Fitting a minibinder to the helices and strand of FliT

The flagellar protein FliT from Saccharospirillum poses a mixed chemical problem. Its helices display greasy side chains among charged ones, while an extended strand offers backbone hydrogen bonds. A binder has to displace water from both without leaving polar groups unpaired.

The target sequence: MAGEAKSEDALVGQARQLIEQGLALQSAPDHSKLLVWDDAVNHLVADINQALASEGFHSRSLQRHLEWLIDLYQNSIAVIAEVRDDQAAKAADLHQQRWEITG

The starting minibinder: DRWRVTIEGGNFIVLQTDRGGLTLILFDLKDYRVTIFARVRGNRITVDVNVRNLDPDSTEPLEIELARATPDNVTLVFRVGGDEATVSLERLR

Modelled complex:
């Protein structure tokens, strides 16, 4: 019954690789590489969600890597949306919306 | 603070972090990929929605409705043609 702890280690490695790629894209932007990176981040998040659905976060290292990757992704998402903007036929005004709610 | 996420319709991927009060929600609805970032900082909740059209040549428009926006509950409804997805975020205290 070995494998679940290794699964978290594999996910950390994948997150680290995507962090490195994201940092490189900040330094040398490339729109086609950015779209590939976007897809890879979504795939990793899906894999993490599936792998951790019954266990939650058990590794502080995985959580820290994911927070870093998600911050990089959020900083890039506006550029990703702009790259796809000229491809949107009827939904151009729906690429990004923000709501701030205060109590 | 964290959010309880309730999602109806569609396939969803939800990732929450303890640090920074971040909730990330990812899903596809027809030809659209929707990314939601929800952050809690003090008494301020910021909800960012990014919609990306994955097939610009054949897509129906995606409509977003903010159905509820209170300090403890945010509800978003996404519609594309006859398909609908509802995302509810309930603030945990």
């Amino acid at each position: 019954m070995a494998g679940e702890a290794k699964s978290e280690d594999a996910l950390v490695g994948q997150a680290r690789q995507l962090i490195e790629q994201g940092l490189a894209l900040q330094s040398a932007p490339d729109h086609s590489k950015l779209l590939v990176w976007d897809d890879a981040v979504n795939h990793l998040v899906a894999d993490i969600n599936q792998a951790l659905a019954s266990e939650g976060f058990h590794s502080r290292s995985l959580q820290r890597h994911l927070e870093w990757l998600i911050d990089l992704y959020q900083n890039s998402i506006a550029v990703i949306a702009e790259v796809r903007d000229d491809q949107a036929a009827k939904a151009a005004d729906l690429h990004q919306q923000r709501w701030e709610i205060t109590g | 603070d964290r959010w309880r996420v309730t999602i109806e319709g569609g396939n969803f991927i939800v990732l929450q972090t303890d640090r920074g009060g971040l909730t990330l929600i990812l899903f596809d609805l027809k030809d659209y990929r929707v990314t939601i970032f929800a952050r809690v900082r003090g008494n301020r909740i910021t909800v960012d929605v990014n919609v990306r059209n994955l097939d610009p040549d054949s897509t129906e428009p995606l409509e977003i409705e903010l159905a509820r926006a209170t300090p403890d509950n945010v509800t978003l409804v996404f519609r594309v043609g006859g398909d609908e997805a509802t995302v509810s975020l309930e603030r945990l205290r």

Every structure and binding effect described here is computed, and none is measured. Each trial mutates the current lead, initially the starting design, and is compared with it.

The first trial, L26->S, lowers predicted affinity. Binder L26, on strand 3, rests against V45 in a target helix. Serine is small and polar, probably a poor cover for valine, and the variant has no reliable docked position.

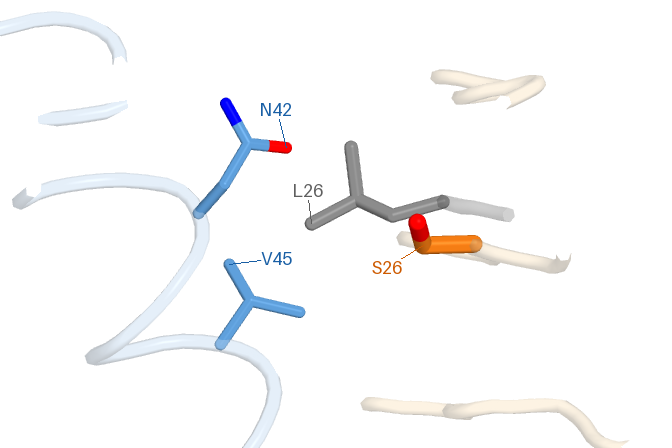
L26->S near target N42 and V45, with the old side chain gray, the new one orange and target residues blue. Throughout, dashed lines are the polar contacts of just the one model drawn; a bond that most other predictions lack is treated as absent in the text.

I64->R is predicted to produce looser binding. On binder strand 6, I64 touches the ring of target W99. With arginine the placement becomes uncertain, perhaps because a charge is costly in this nonpolar spot.

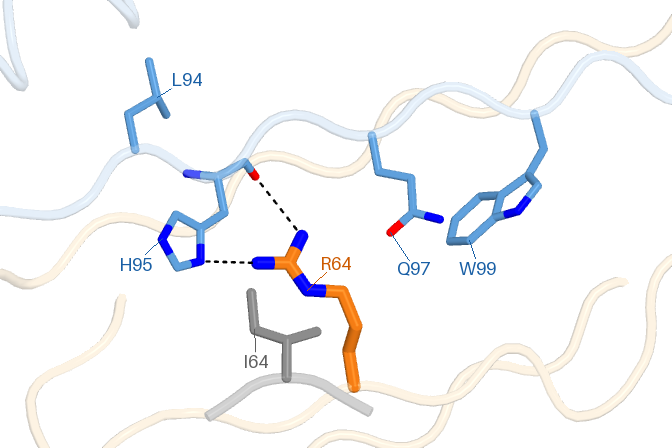
I64->R with target L94, H95, Q97 and W99.

After L15->A, the modelled interface is less stable. L15, on binder strand 2, reaches target V45, L66 and I70. Alanine's methyl group is likely too short to fill that space, and no clear binding arrangement emerges.

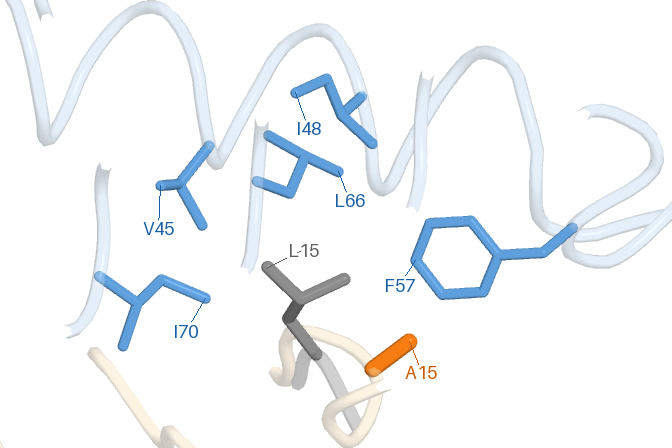
L15->A, overlaid on the earlier pose, with target V45, I48, F57, L66 and I70.

In the L24->V variant, predicted recognition of the target is poorer. Binder L24, on strand 3, bridges target V45 and I70. Valine is still greasy but shorter, so the uncertain docking suggests that reach matters.

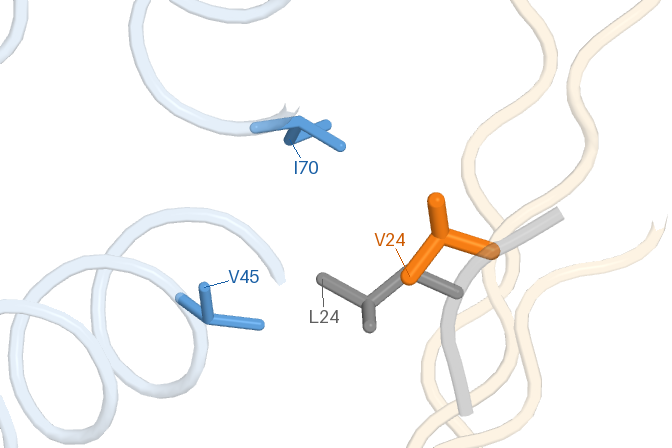
L24->V with target V45 and I70.

At the same position, L24->R reduces computed affinity. Arginine has the length, but brings a charge toward target V45 and I70, and this variant also lacks a dependable pose. Length alone seems insufficient.

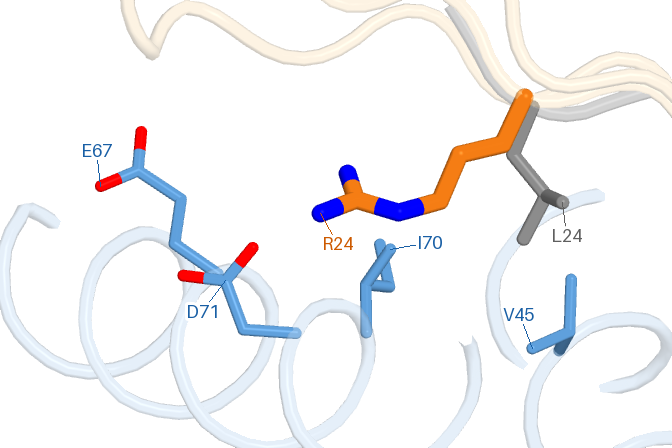
L24->R, overlaid on the earlier pose, with target V45, E67, I70 and D71.

L15->R gives looser predicted binding, again with unresolved docking. Taken with the alanine result, it suggests that target V45, L66 and I70 need a partner both bulky and nonpolar.

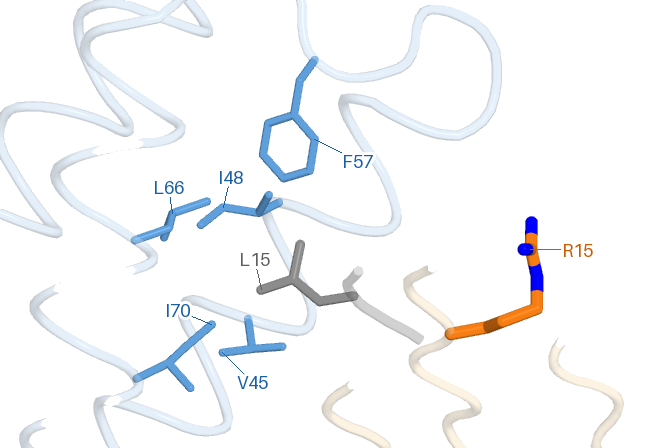
L15->R, overlaid on the earlier pose, with target V45, I48, F57, L66 and I70.

The interface after L24->A is expected to be less stable, and the binder has no settled placement. Alanine, valine and arginine each lack either leucine's reach or its greasiness, plausibly both needed between target V45 and I70. The starting design remains the current lead.

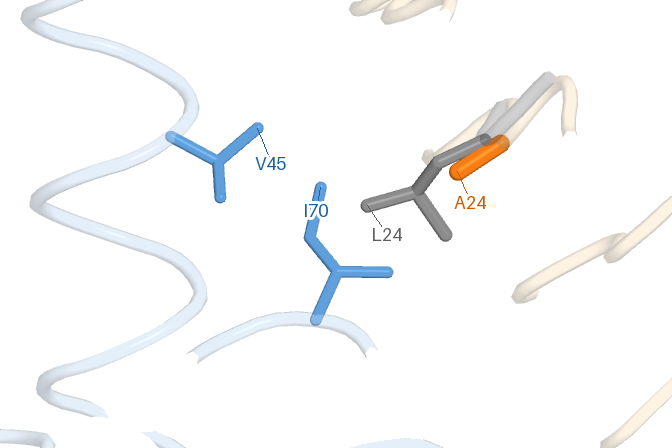
L24->A, overlaid on the earlier pose, with target V45 and I70.

With N50->Y, predicted recognition improves. On binder strand 5, which pairs with the target's strand, N50 touches target I77. Tyrosine keeps that contact, reaches target L94 and Q96, and hydrogen bonds to Q96. Its ring probably helps by spanning helix and strand, even though binder T46 loses contact with target E100 and binder R52 loses its hydrogen bond to target Y73. This variant becomes the current lead.

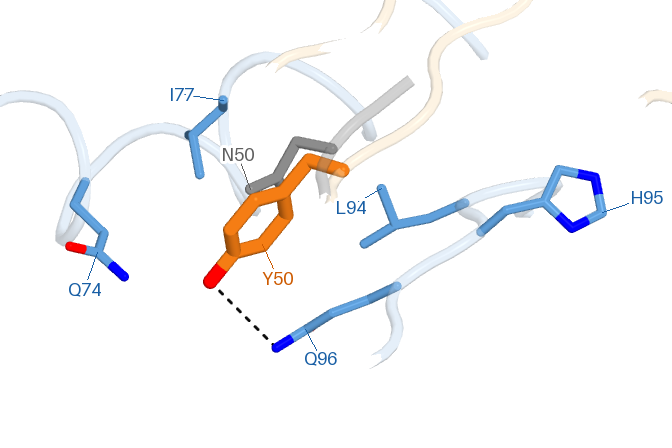
N50->Y with target Q74, I77, L94, H95 and Q96.

Predicted affinity falls sharply with V49->N + R52->T. Both lie on binder strand 5, where V49 pairs its backbone with target Q97 and touches W99. Binder R52 forms a salt bridge with target D38 and contacts A81, though near the like-charged R84. The variant cannot be placed reliably. Either added polarity beside the tryptophan or the missing positive charge could be responsible.

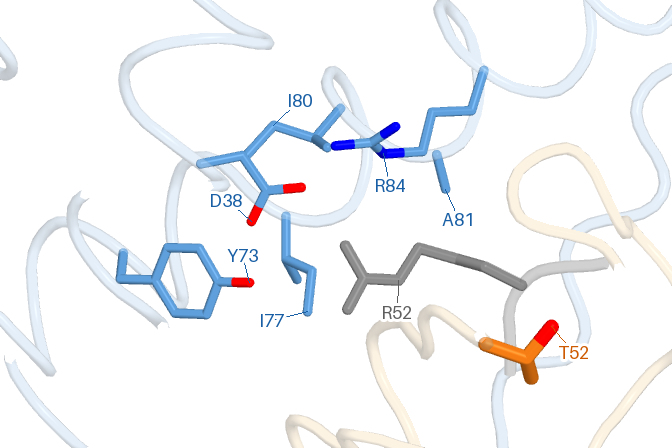
R52->T, overlaid on the earlier pose, with target D38, Y73, I77, I80, A81 and R84.

N43->Y + V47->D produces much looser modelled binding, with no trustworthy pose. Binder N43, in a loop, makes a backbone hydrogen bond to target G103. Binder V47, on strand 5, both pairs with and leans against target W99. Burying aspartate there is likely costly, but its effect cannot be separated from the tyrosine's.

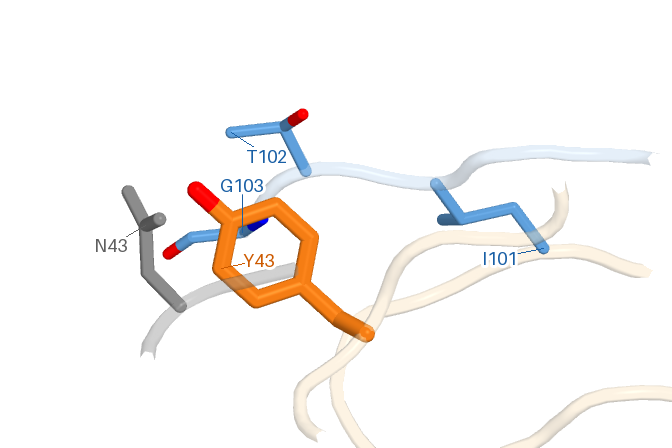
N43->Y, overlaid on the earlier pose, with target I101, T102 and G103.

After F37->Y, the predicted interface is far less stable. F37, on binder strand 4, nestles among target I70, Y73, Q74 and I77. Tyrosine adds only a hydroxyl, yet the docking becomes uncertain, perhaps because that group finds neither room nor a partner.

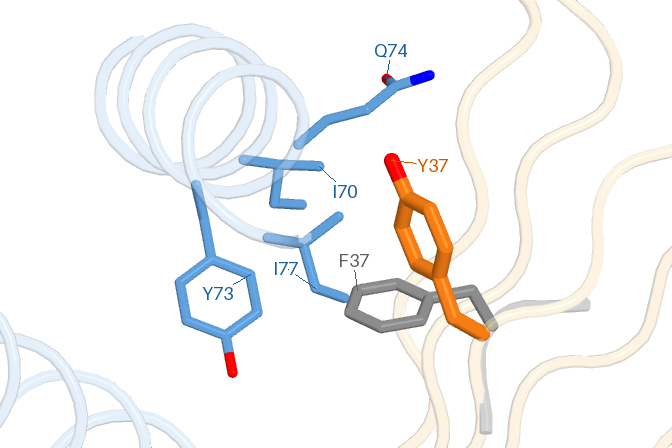
F37->Y with target I70, Y73, Q74 and I77.

In the V51->T + P71->V variant, computed recognition is better. On binder strand 5, threonine keeps valine's backbone hydrogen bond to target H95 but gives up the packing against it. In a binder loop, V71 touches target T102 as well as G103, which proline already reached. That extra contact may help, though neither mutation is tested alone. Both carry forward in the current lead.

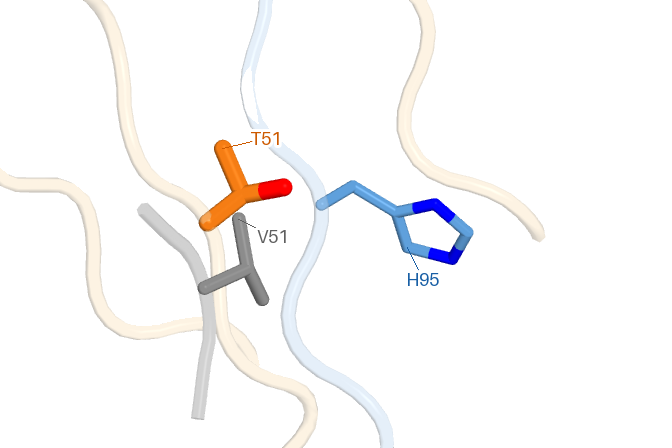
V51->T beside target H95.

Y50->S greatly diminishes predicted affinity. In the current lead, binder Y50 touches target Q74, I77, L94 and Q96, hydrogen bonding to both glutamines. Serine leaves no convincing pose. Since asparagine also trails tyrosine, the large ring probably matters more than polarity alone.

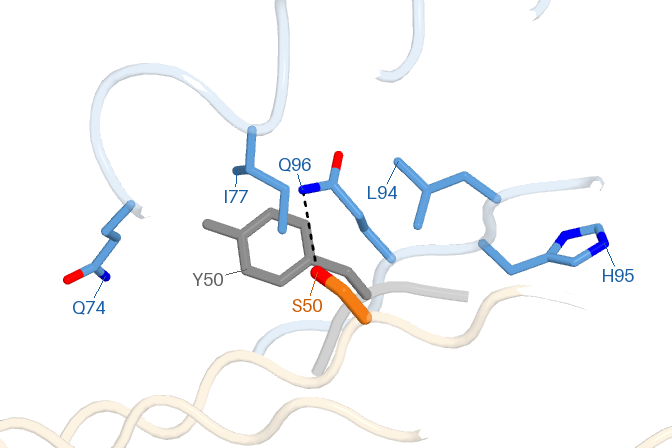
Y50->S with target Q74, I77, L94, H95 and Q96.

V47->I + D48->S, on binder strand 5, is predicted to produce much looser binding. Isoleucine keeps valine's backbone bond and packing with target W99. Binder D48 has a salt bridge to target R98 and hydrogen bonds to Q74 and Q96, whereas serine manages only a hydrogen bond to R98. Binder V74 also loses contact with target I101. The thinner polar network is a likely cause, but the extra bulk of isoleucine may contribute.

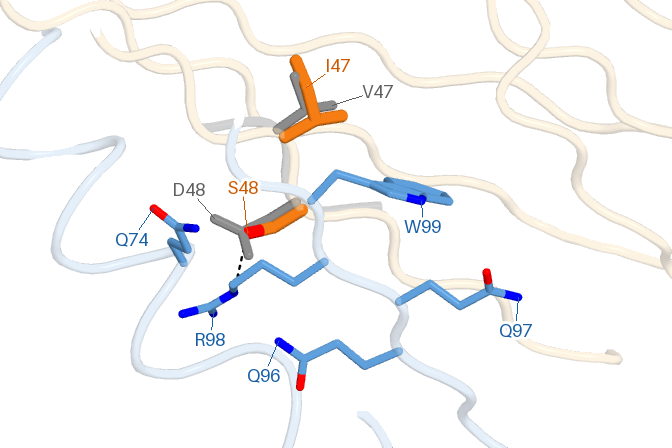
V47->I + D48->S with target Q74, Q96, Q97, R98 and W99.

The modelled interface after T17->E is much less stable. Binder T17, in a loop, touches and hydrogen bonds to target E67. Glutamate would set one negative charge beside another, which may explain why the variant has no well-defined placement.

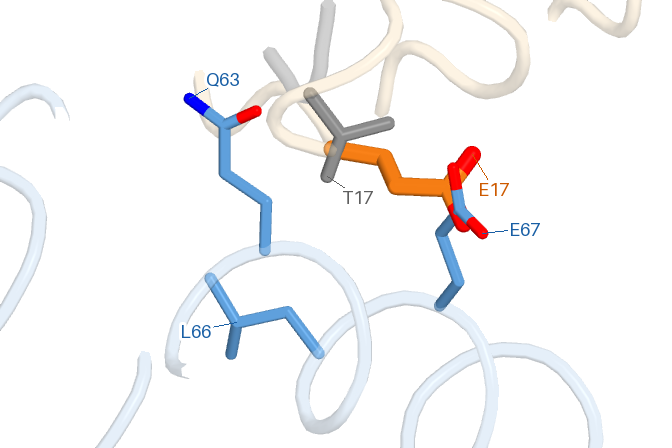
T17->E, overlaid on the earlier pose, with target Q63, L66 and E67.

With L76->Q, predicted recognition is poorer. Leucine on binder strand 7 touches target W99, while glutamine makes no lasting contact. Binder I64 also loses W99, and binder D48 and Y50 lose packing against target R98 and L94 respectively, although binder R52 regains its bond to target Y73. A polar residue here seems to loosen the cluster around the tryptophan.

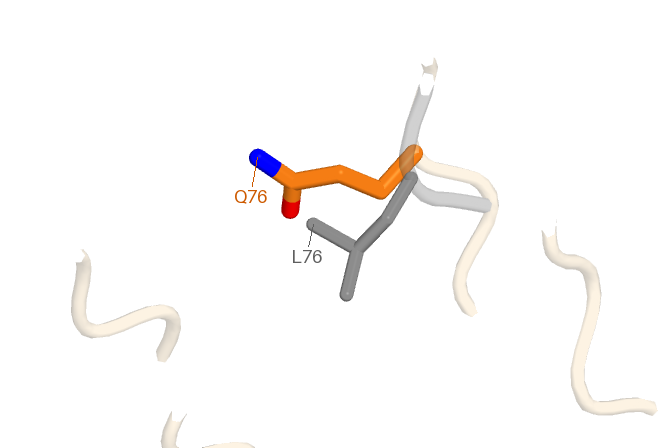
L76->Q, with the old binder overlaid on the new pose and no target residue near enough to draw.

Predicted affinity rises sharply with Q16->P. On binder strand 2, glutamine only grazes target Q63, while proline sits against it. Binder N11 gains contact with target A46 and N49, and the backbone hydrogen bond to N49 passes from binder V14 to F12. Binder I13 loses target N49, and binder L15 loses target V45. Proline restricts the backbone and lacks an amide hydrogen, so it may reseat the strand along the helices. The mutation is kept.

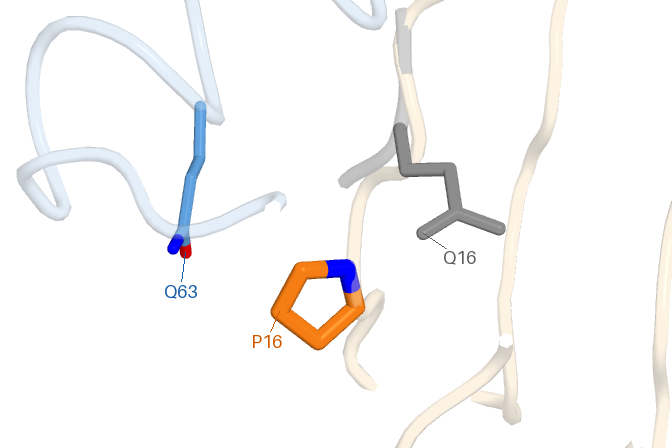
Q16->P beside target Q63, with the old binder overlaid on the new pose.

The best design overall carries N50->Y + V51->T + P71->V + Q16->P. Its modelled interface is confident, and it is predicted to bind far better than the start.

Its sequence: DRWRVTIEGGNFIVLPTDRGGLTLILFDLKDYRVTIFARVRGNRITVDVYTRNLDPDSTEPLEIELARATVDNVTLVFRVGGDEATVSLERLR

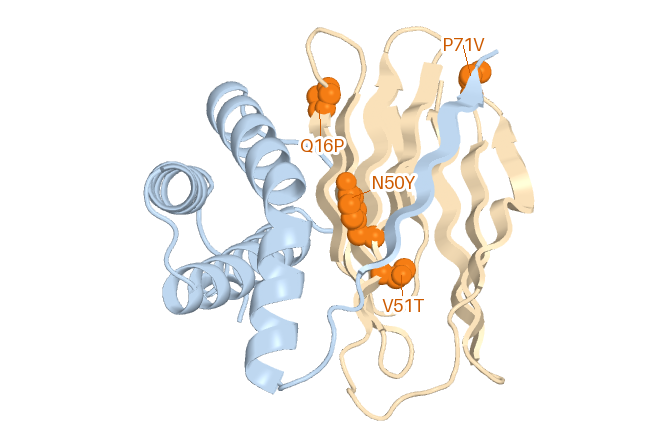
The final complex, with the target pale blue, the binder pale orange and side chains that differ from the start as orange spheres.

Against this target, the predictions favor backbone pairing between binder residues 43 to 53 and target residues 93 to 103, with nonpolar binder V47, V49, I64 and L76 gathered around target W99. On the helices, they favor leucines at binder 15, 24 and 26, phenylalanine at 37 and proline at 16. Tyrosine at binder 50 links the two surfaces.

The favored design also pairs binder D48 with target R98, binder R52 with target D38, and binder T17 with target E67. D48 and R52, like V47, V49, T51 and V71, change only in paired mutations, so their individual worth is less certain. The predictions argue against shrinking the helix-facing leucines or Y50, putting polar or charged groups in the greasy patches, adding a hydroxyl to F37, and placing a negative charge beside target E67.